# Reading a nanobody interface on a SiaC family protein, one mutation at a time

The surface in question is a groove-like patch of mixed character. The target is a SiaC family regulatory phosphoprotein domain-containing protein from Cytophagales (possibly one domain of a longer chain). A helix supplies Tyr37, Phe38, Glu40, Pro41, Glu44, Trp45 and Arg48; next to it lie the N-terminal residues Met1 to Ile6 and an acidic stretch formed by Asp11, Ser32, Asp33 and Asp34. So the binder meets greasy and aromatic side chains in the middle, with charge around them.

Target: MKSLLIEQSNDTPLISFDIEQNKFEIKGESYSDDANYFYEPVLEWLRRFLKNNQEPLTFNFYLVYFNTSSSSVFFQILEMLDKYNNEIPVEVNWYARPMDMDIYEEGEEFQNDFKSLPLNVKYKQSA

The binder is a nanobody of 113 residues, numbered straight along the chain shown.

Starting design: QVQLQESGGGLVQPGGSLRLSCAASGTKIRLNIMGWYRQAPGKERELVASIFVDGDAVYAESVEGRFTISRDNVKNTLYLQMNSLKPEDTAMYYCRDHFGKSWGQGTQVTVSS

Modelled complex:
Amino acid sequence: MKSLLIEQSNDTPLISFDIEQNKFEIKGESYSDDANYFYEPVLEWLRRFLKNNQEPLTFNFYLVYFNTSSSSVFFQILEMLDKYNNEIPVEVNWYARPMDMDIYEEGEEFQNDFKSLPLNVKYKQSA
Amino acid sequence: QVQLQESGGGLVQPGGSLRLSCAASGTKIRLNIMGWYRQAPGKERELVASIFVDGDAVYAESVEGRFTISRDNVKNTLYLQMNSLKPEDTAMYYCRDHFGKSWGQGTQVTVSS
Repeated sequence: MKSLLIEQSNDTPLISFDIEQNKFEIKGESYSDDANYFYEPVLEWLRRFLKNNQEPLTFNFYLVYFNTSSSSVFFQILEMLDKYNNEIPVEVNWYARPMDMDIYEEGEEFQNDFKSLPLNVKYKQSA
Repeated sequence: QVQLQESGGGLVQPGGSLRLSCAASGTKIRLNIMGWYRQAPGKERELVASIFVDGDAVYAESVEGRFTISRDNVKNTLYLQMNSLKPEDTAMYYCRDHFGKSWGQGTQVTVSS
């Protein structure tokens, strides 16, 4: 199974799931009105990866902005990670830019939704 | 401009096979993430299969083991081989260019006895 890299576009973020470095990131802006179609292959990739993986993993969100459709996708990702964490340790880090209370609060809402998942909500030290 | 033209749909009995083709112009499928989606009446369009730039593929759970996505980089054509077709596979099938957010016009697949 190969690592997944999708470069950032105008309205879709960087997707970088690096198996070899154990570095899983979604970074940037996610506001496509096409979000469901953009993310479907990403979700299927992650589903296949988690089914076959036996190693602990670290998953990081570095979001600047996202819409409701993307939020629904992020919820699905967190559901998969929460289920995986029942058997194998997962750490999730949710980074907000300095002073970005909206992104920080969105992370806290996810944290409340997934109380068993180690989901750390943080302000990023520098952009 | 990206243009995607699907073909190969039709009427087939349960258990039968079809091969869909998507001829692409204005994009190189070898350098793109390409996919097949389908839409049944009254339902949303859903992913069937996608092929990444490196040739790795993912499949919807409902079609895994029965369908195979592939591409011919010389003809710039995407394929979907559909085996063991079921009535539930009846839908309009669409080719998608992931980066260009482009769709073809669709090709109808009908599976009925």

In the modelled starting complex, CDR2 covers the target's Pro41, Trp45 and Arg48, while CDR3 reaches Phe38 and the acidic stretch. Nothing here has been tested at the bench: the structures are computed, and every effect on binding is a model's prediction. Each variant is built on the best design so far and replaces it only if it is predicted to bind better.

## Asp54Thr/Asp56Glu/Val58Met

All three mutations sit in CDR2. In the starting design, Asp54 only grazes the target's Lys2, Asp56 forms a salt bridge with Arg48, and Val58 nestles against Pro41, Glu44 and Trp45. The variant is predicted to bind much worse, so the starting design stays. The model no longer places the binder with confidence, which leaves no new contacts to read. Perhaps the longer Glu56 and Met58 side chains fit poorly where shorter ones sat, but the three mutations can't be separated.

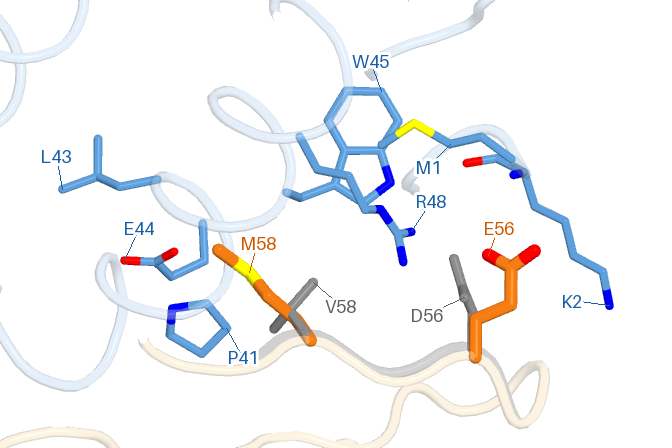
Close-up of Val58Met and Asp56Glu, laid onto the earlier design's pose, with the old side chains gray, the new ones orange, and target residues Met1, Lys2, Pro41, Leu43, Glu44, Trp45 and Arg48 blue. In every panel, a dashed line is a polar contact in that particular model; only those that persist from model to model count as bonds in the text.

## Ser50Thr/Asp54Ser/Asp56Glu

Here Ser50, which rests on the target's Pro41, gains a methyl group. Asp54, beside Lys2, loses its charge, and Asp56, the partner of Arg48, again becomes the longer glutamate. This variant also strongly underperforms in silico, and the starting design is kept. Its binding pose is uncertain too. Glutamate preserves the negative charge at position 56, so if that mutation contributes, length is a likelier problem than charge.

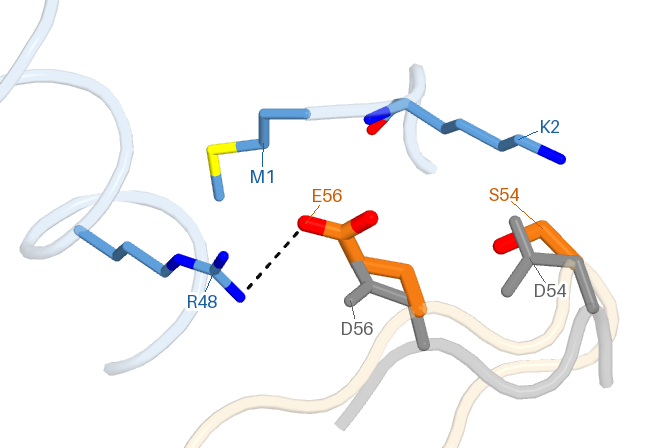
Close-up of Asp56Glu and Asp54Ser near target residues Met1, Lys2 and Arg48.

## Lys28Ile

Lys28 is in CDR1 and has no steady contact with the target. The mutation swaps a charged side chain for a greasy one. On its own, it is computed to be highly unfavorable, and it isn't carried forward. The model finds no reliable placement for the variant, and since the old residue touches nothing, the contacts don't explain the size of the drop.

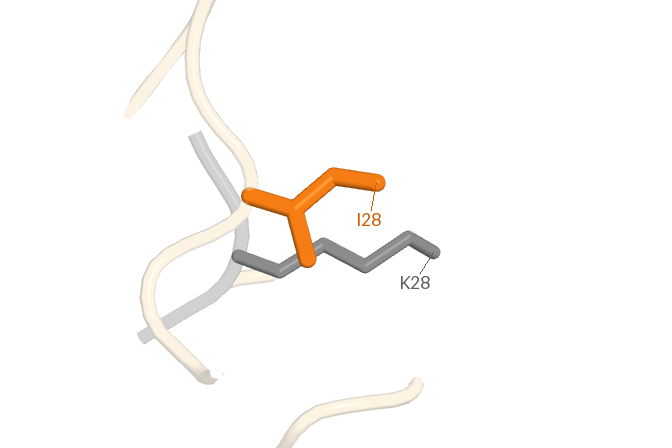
Close-up of Lys28Ile, with no target residue close enough to be drawn.

## Asp54Asn/Ala57Pro

Both positions are in CDR2. Asp54 lies lightly against the target's Lys2, and the backbone of Ala57 hydrogen-bonds to Arg48. Predicted binding is essentially unchanged, so the starting design remains the reference. Asn54 makes light contact with Lys2 and Ser3, Pro57 keeps the backbone hydrogen bond, and the binder's Leu47 now also leans on Glu44. Asparagine is close to aspartate in size and still polar, which may be why losing the charge costs so little here.

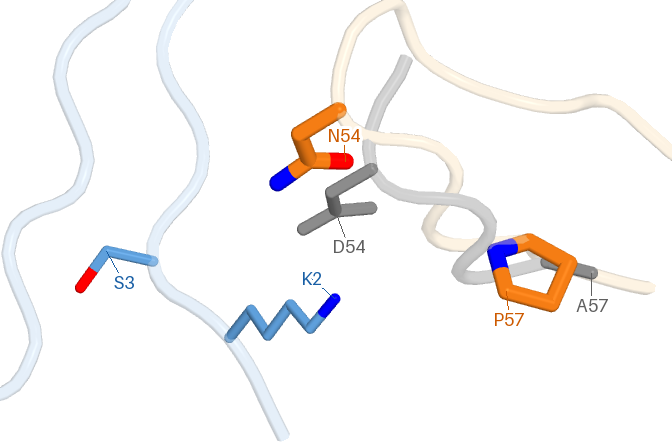
Close-up of Asp54Asn and Ala57Pro near target residues Lys2 and Ser3.

## Ser50Trp/Arg96Ile/Phe99Met

This variant combines CDR2 and CDR3. Ser50 sits on the target's Pro41; Arg96 pairs with Asp34 and lies along Tyr37; Phe99 covers Ile6. Together the mutations are predicted to destabilize the complex severely, and none is kept. No trustworthy pose comes out. Arg96Ile removes a positive charge that faces an acidic residue, a plausible cost, though the bulky Trp50 could be equally to blame.

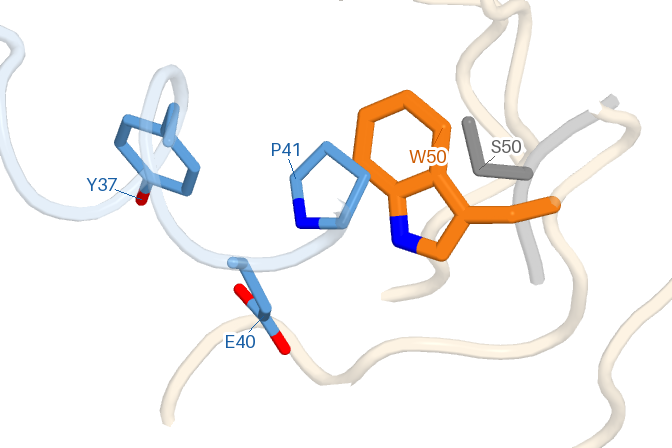
Close-up of Ser50Trp near target residues Tyr37, Glu40 and Pro41.

## Asp54Trp/Ala57Glu

Position 54, at the edge of the target's Lys2, receives a large aromatic ring. Position 57, whose backbone bonds to Arg48, receives an acidic side chain. The pair is predicted to bind worse, a clear loss but a smaller one than most so far, and the best design so far doesn't change. The pose is again unreliable. Trp54 may simply be too big for a spot where aspartate makes only slight contact, but Ala57Glu isn't tested separately.

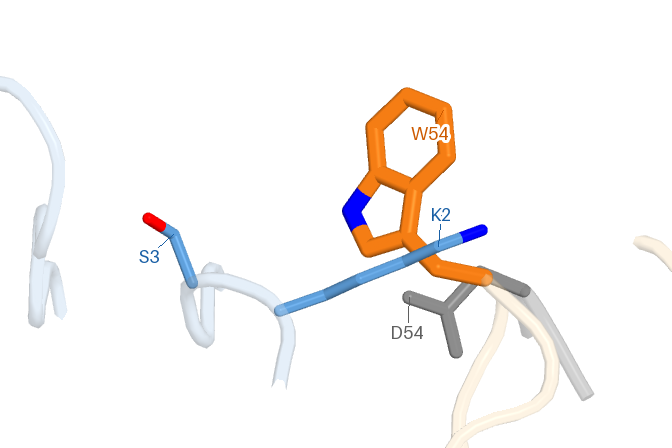
Close-up of Asp54Trp near target residues Lys2 and Ser3.

## Phe52Leu/Tyr59Lys

Phe52 is the aromatic center of CDR2, set against the target's Leu4, Pro41 and Trp45. Tyr59, farther along, only brushes Glu44. With both changed, predicted binding is greatly reduced, and the variant is dropped. The model can't settle on a pose. Leucine is still greasy but has no ring, so a loss of aromatic contact with Trp45 is a reasonable suspicion; Tyr59Lys may share the blame.

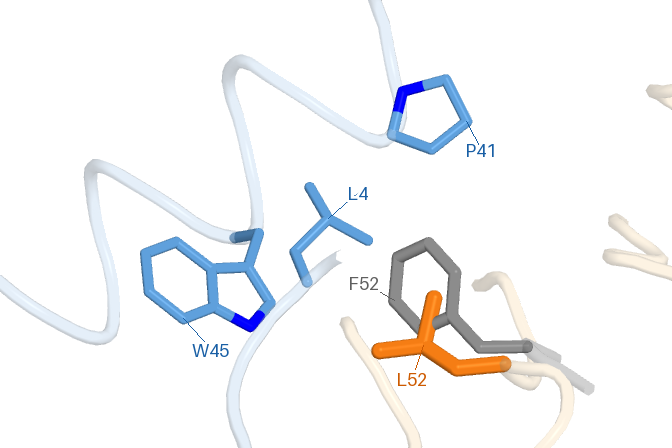
Close-up of Phe52Leu near target residues Leu4, Pro41 and Trp45.

## Ala57Pro

This isolates one of the CDR2 mutations seen earlier. Ala57 contributes a backbone hydrogen bond to the target's Arg48. Alone, the mutation is computed to be neutral, and the starting design stays in place. Pro57 keeps that hydrogen bond, and Leu47 again picks up contact with Glu44. Because the bond comes from the backbone, it seems not to depend on alanine's own side chain.

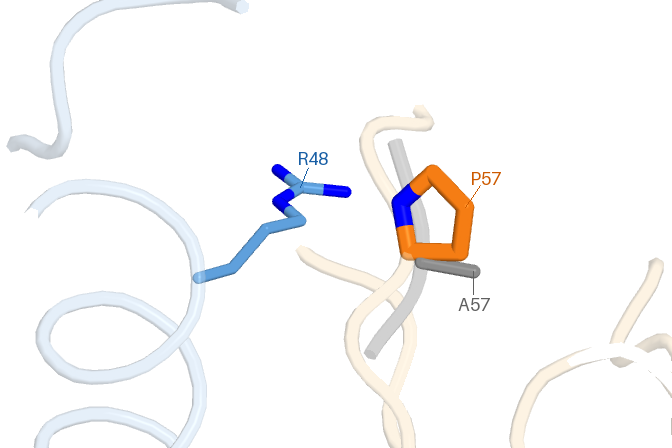
Close-up of Ala57Pro near target residue Arg48.

## His98Phe/Lys101His

Both are CDR3 mutations. His98 lies against the target's Phe38 and Pro41, and Lys101 forms a salt bridge with Asp11. The variant is predicted to bind much worse and isn't carried forward. Its placement on the target is too uncertain to interpret. Histidine is shorter than lysine and often uncharged, so a weakened link to the acidic stretch is one possible cause, with Phe98 as another.

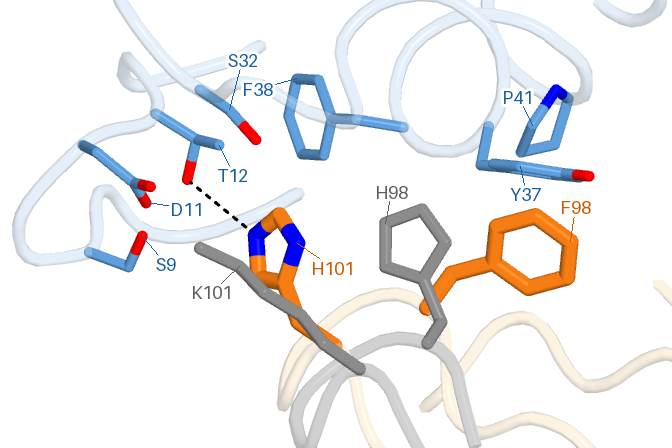
Close-up of His98Phe and Lys101His near target residues Ser9, Asp11, Thr12, Ser32, Tyr37, Phe38 and Pro41.

## Lys28Ile/Asp54Asn

Two familiar mutations now appear together: Lys28Ile in CDR1, where lysine has no steady target contact, and Asp54Asn in CDR2, where aspartate only skims Lys2. The pair outperforms the starting design in silico by a wide margin and becomes the best design so far. Ile28 still has no steady contact. Asn54 now hydrogen-bonds through its backbone to Lys2 and through its side chain to the backbone of Ser3, Asp56 bonds to the backbone of Lys2, and Leu47 reaches Glu44. The new polar contacts probably help, but Lys28Ile alone scored badly and Asp54Asn was never tried alone, so the credit belongs to the pair.

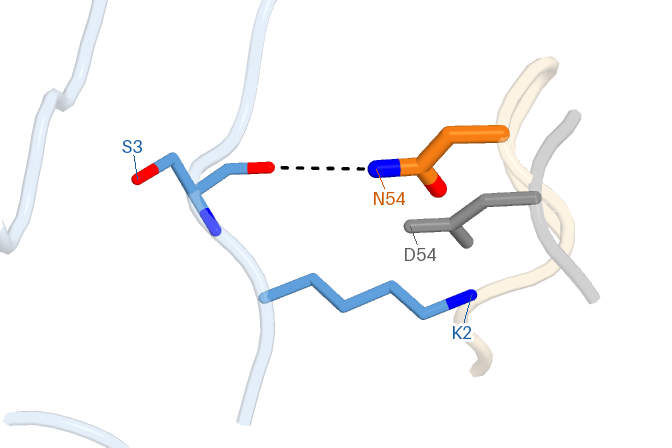
Close-up of Asp54Asn near target residues Lys2 and Ser3.

## Lys101Asp

Lys101, in CDR3, holds a salt bridge with the target's Asp11, hydrogen-bonds to Ser32 and lies against Asp34. This mutation reverses its charge. It is predicted to destabilize the complex strongly, and lysine is retained. No dependable pose emerges, but the likely reason is simple: a negative side chain would face a negative surface.

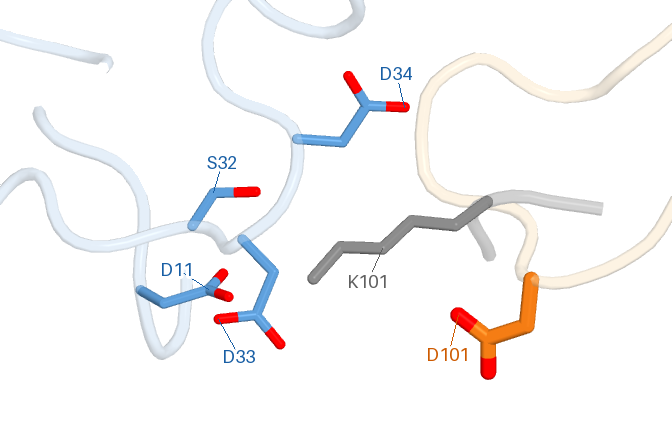
Close-up of Lys101Asp near target residues Asp11, Ser32, Asp33 and Asp34.

## Arg96Pro/Lys101Arg

Two basic CDR3 residues change. Arg96 pairs with the target's Asp34 and rests on Tyr37; Lys101 contacts Asp11, Ser32 and Asp34. The variant is computed to be very unfavorable, and both original residues stay. The model again gives no firm placement. Arg101 keeps the positive charge while Pro96 loses it, which makes Arg96Pro the likelier culprit, although the two are not separated.

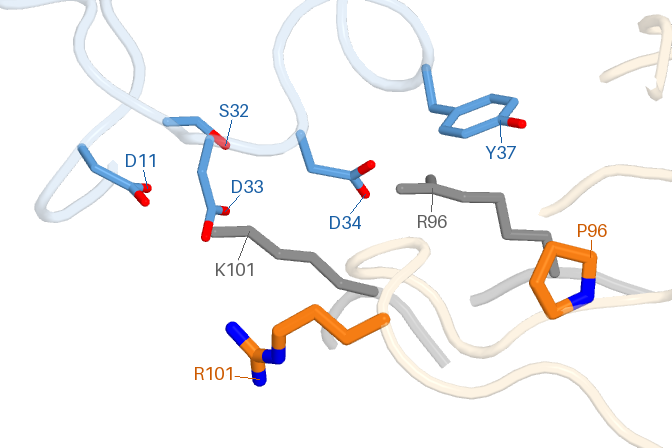
Close-up of Lys101Arg and Arg96Pro, laid onto the earlier design's pose, near target residues Asp11, Ser32, Asp33, Asp34 and Tyr37.

## His98Asn

His98, in CDR3, hydrogen-bonds to the backbone of the target's Phe38 and also touches the Phe38 side chain and Pro41. Asparagine is smaller but still polar. This single mutation is predicted to stabilize the complex, and it joins the best design so far. Asn98 keeps the hydrogen bond and the contact with Phe38 but gives up Pro41. Its polarity explains why the bond can survive; the contacts alone don't show why binding should improve.

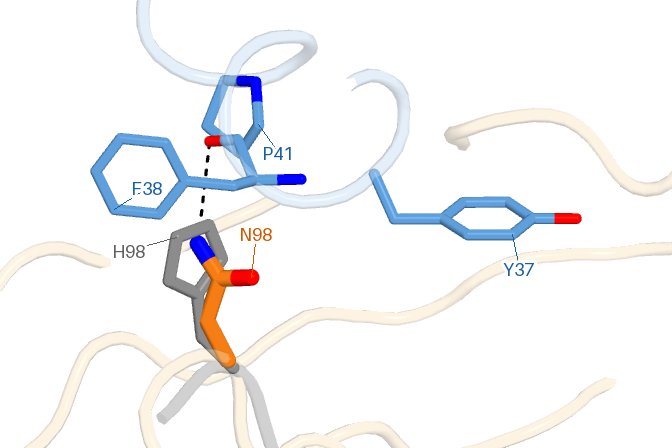
Close-up of His98Asn near target residues Tyr37, Phe38 and Pro41.

## Lys101Asp, with Asn98 in place

The charge reversal returns in the updated design, where Lys101 forms salt bridges with the target's Asp11 and Asp33 and a hydrogen bond to Ser32. Once more the variant is predicted to bind much worse, and lysine stays. This time the contacts can be read. Asp101 sits close to the like-charged Asp34, Arg96 loses its salt bridge with that same residue, and Asn54 loses its backbone bond to Lys2. A new salt bridge between the binder's Glu61 and the target's Lys51 doesn't make up for this. Repulsion between like charges is the probable cause.

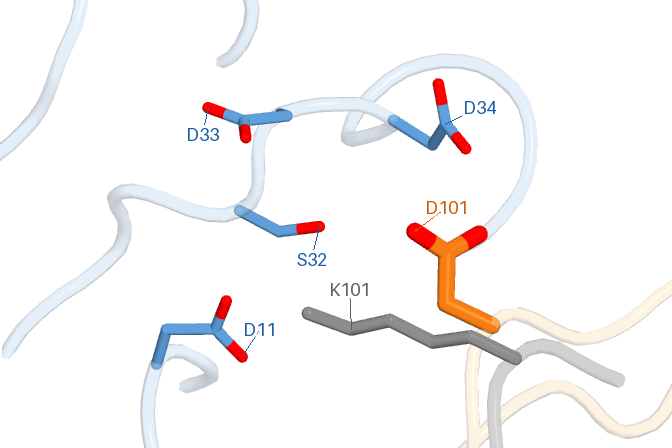
Close-up of Lys101Asp near target residues Asp11, Ser32, Asp33 and Asp34.

## Asp56Asn/Val58Leu/Asn98Arg

In the best design so far, Asp56 bonds to the backbone of the target's Lys2, Val58 fills the space by Pro41, Glu44 and Trp45, and Asn98 bonds to the backbone of Phe38. Changing all three leaves predicted binding far lower, and the variant is set aside. The pose becomes unreliable. Arg98 is much larger than asparagine and may not fit beside Phe38, but any of the three could be responsible.

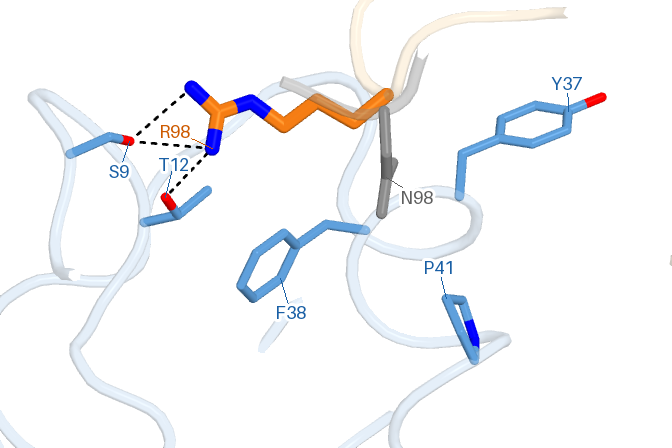
Close-up of Asn98Arg near target residues Ser9, Thr12, Tyr37, Phe38 and Pro41.

## Phe52Val

Phe52 in CDR2 still covers the target's Leu4, Pro41 and Trp45, and here it changes alone. The smaller valine underperforms drastically in silico, so phenylalanine is kept. The model loses its confident placement. Valine is greasy but has neither the size nor the ring of phenylalanine, and that missing bulk probably matters.

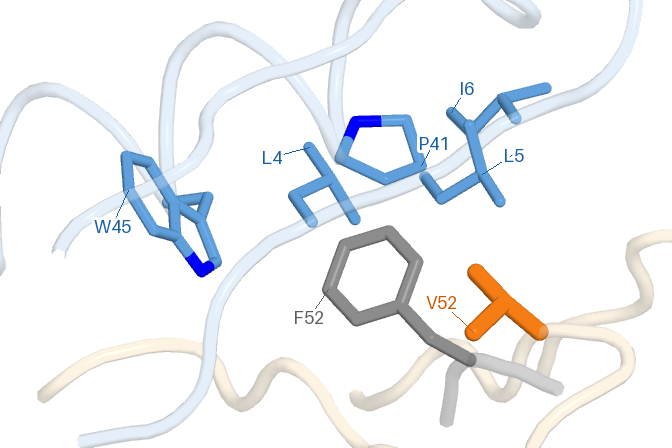
Close-up of Phe52Val near target residues Leu4, Leu5, Ile6, Pro41 and Trp45.

## Ile33Val/Ala57Pro/Phe99Gln

Ile33 in CDR1 and Phe99 in CDR3 both press against the target's Ile6, while the backbone of Ala57 bonds to Arg48. The combination is predicted to bind better and becomes the best design so far. Val33 touches Pro41 as well as Ile6, Pro57 keeps its backbone bond, and Gln99 makes only slight contact with Ile6. Asn98 no longer lies against the Phe38 side chain. Ala57Pro was neutral alone in the starting design, so the gain may come from the other two, but nothing isolates them.

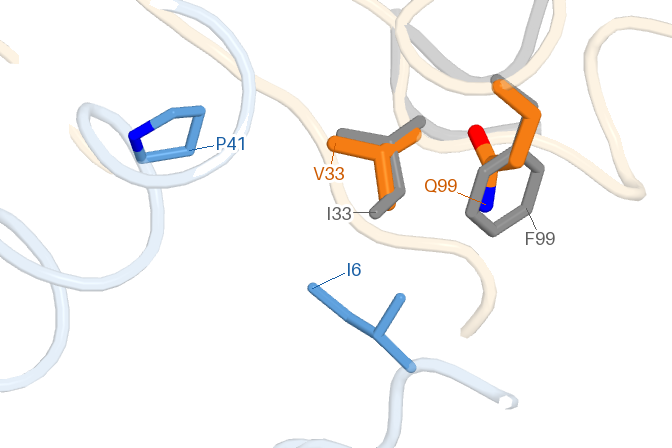
Close-up of Ile33Val and Phe99Gln near target residues Ile6 and Pro41.

## Asn54Gly/Lys101Glu

Asn54 bonds through its side chain to the backbone of the target's Ser3, and Lys101 pairs with Asp11 and bonds to Ser32. The variant is predicted to bind much worse, and neither mutation is kept. Gly54 has only faint contact with Ser3 and Leu5. Glu101 retains a hydrogen bond to Ser32 but lies near Asp11 and Asp34, and Phe52 loses Trp45. New contacts from Asn98 to the backbone of Tyr37, and from Gln99 to Glu7 and Ser9, don't offset this. Like-charge repulsion at position 101 is again a likely factor.

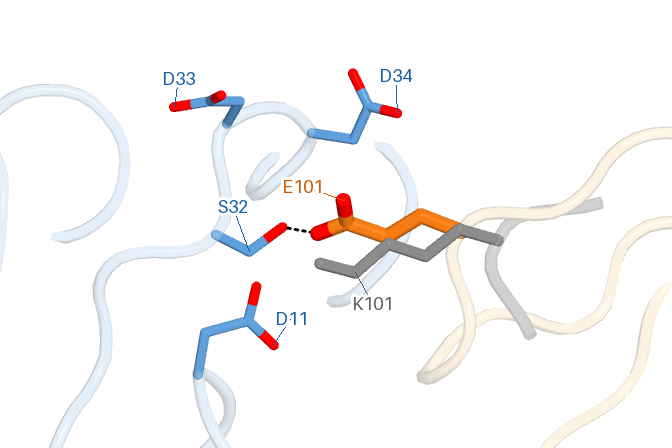
Close-up of Lys101Glu near target residues Asp11, Ser32, Asp33 and Asp34.

## The design after the last variant

Final design: QVQLQESGGGLVQPGGSLRLSCAASGTIIRLNVMGWYRQAPGKERELVASIFVNGDPVYAESVEGRFTISRDNVKNTLYLQMNSLKPEDTAMYYCRDNQGKSWGQGTQVTVSS

The best design overall is the one from Ile33Val/Ala57Pro/Phe99Gln. It differs from the start by Lys28Ile, Ile33Val, Asp54Asn, Ala57Pro, His98Asn and Phe99Gln, and it is predicted to bind much better than the start, with a confidently modelled interface.

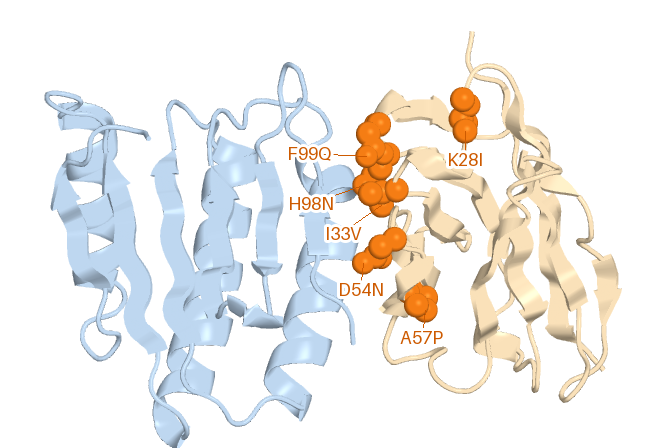
The whole final complex, with the target pale blue, the binder pale orange, and the side chains that differ from the start shown as orange spheres.

## What this target wants from a binder

The clearest lesson is charge. The predictions favor a lysine at position 101, facing the target's Asp11 and Ser32. Aspartate fails there alone in two backgrounds, and glutamate fails alongside Asn54Gly. Arginine and histidine were tried only with other mutations, so they remain open. Arg96, paired with Asp34, looks worth keeping too, though its replacements never came alone.

The second is a large aromatic side chain at position 52, against Leu4, Pro41 and Trp45. Valine alone is predicted to be very costly, and leucine fails in company. Around it, small Ser50 and compact Val58 suit Pro41 and its neighbors in every retained design, but their replacements were always tested in groups. The same caution applies to Asp56, which bonds to the backbone of Lys2 in the final model.

At the edges, small polar side chains do well: asparagine at 98, bonding to the backbone of Phe38, and asparagine at 54, bonding to the backbone of Ser3. Only the first is supported by a mutation made alone. Position 57 tolerates proline because its contact comes from the backbone, and valine at 33 with glutamine at 99 is favored as part of a set. Isoleucine at 28 is a warning about context, poor alone but part of a strong pair, for reasons the contacts don't reveal.

What to avoid, as far as the predictions go, is negative charge toward Asp11 and Asp34, and loss of the aromatic ring at position 52.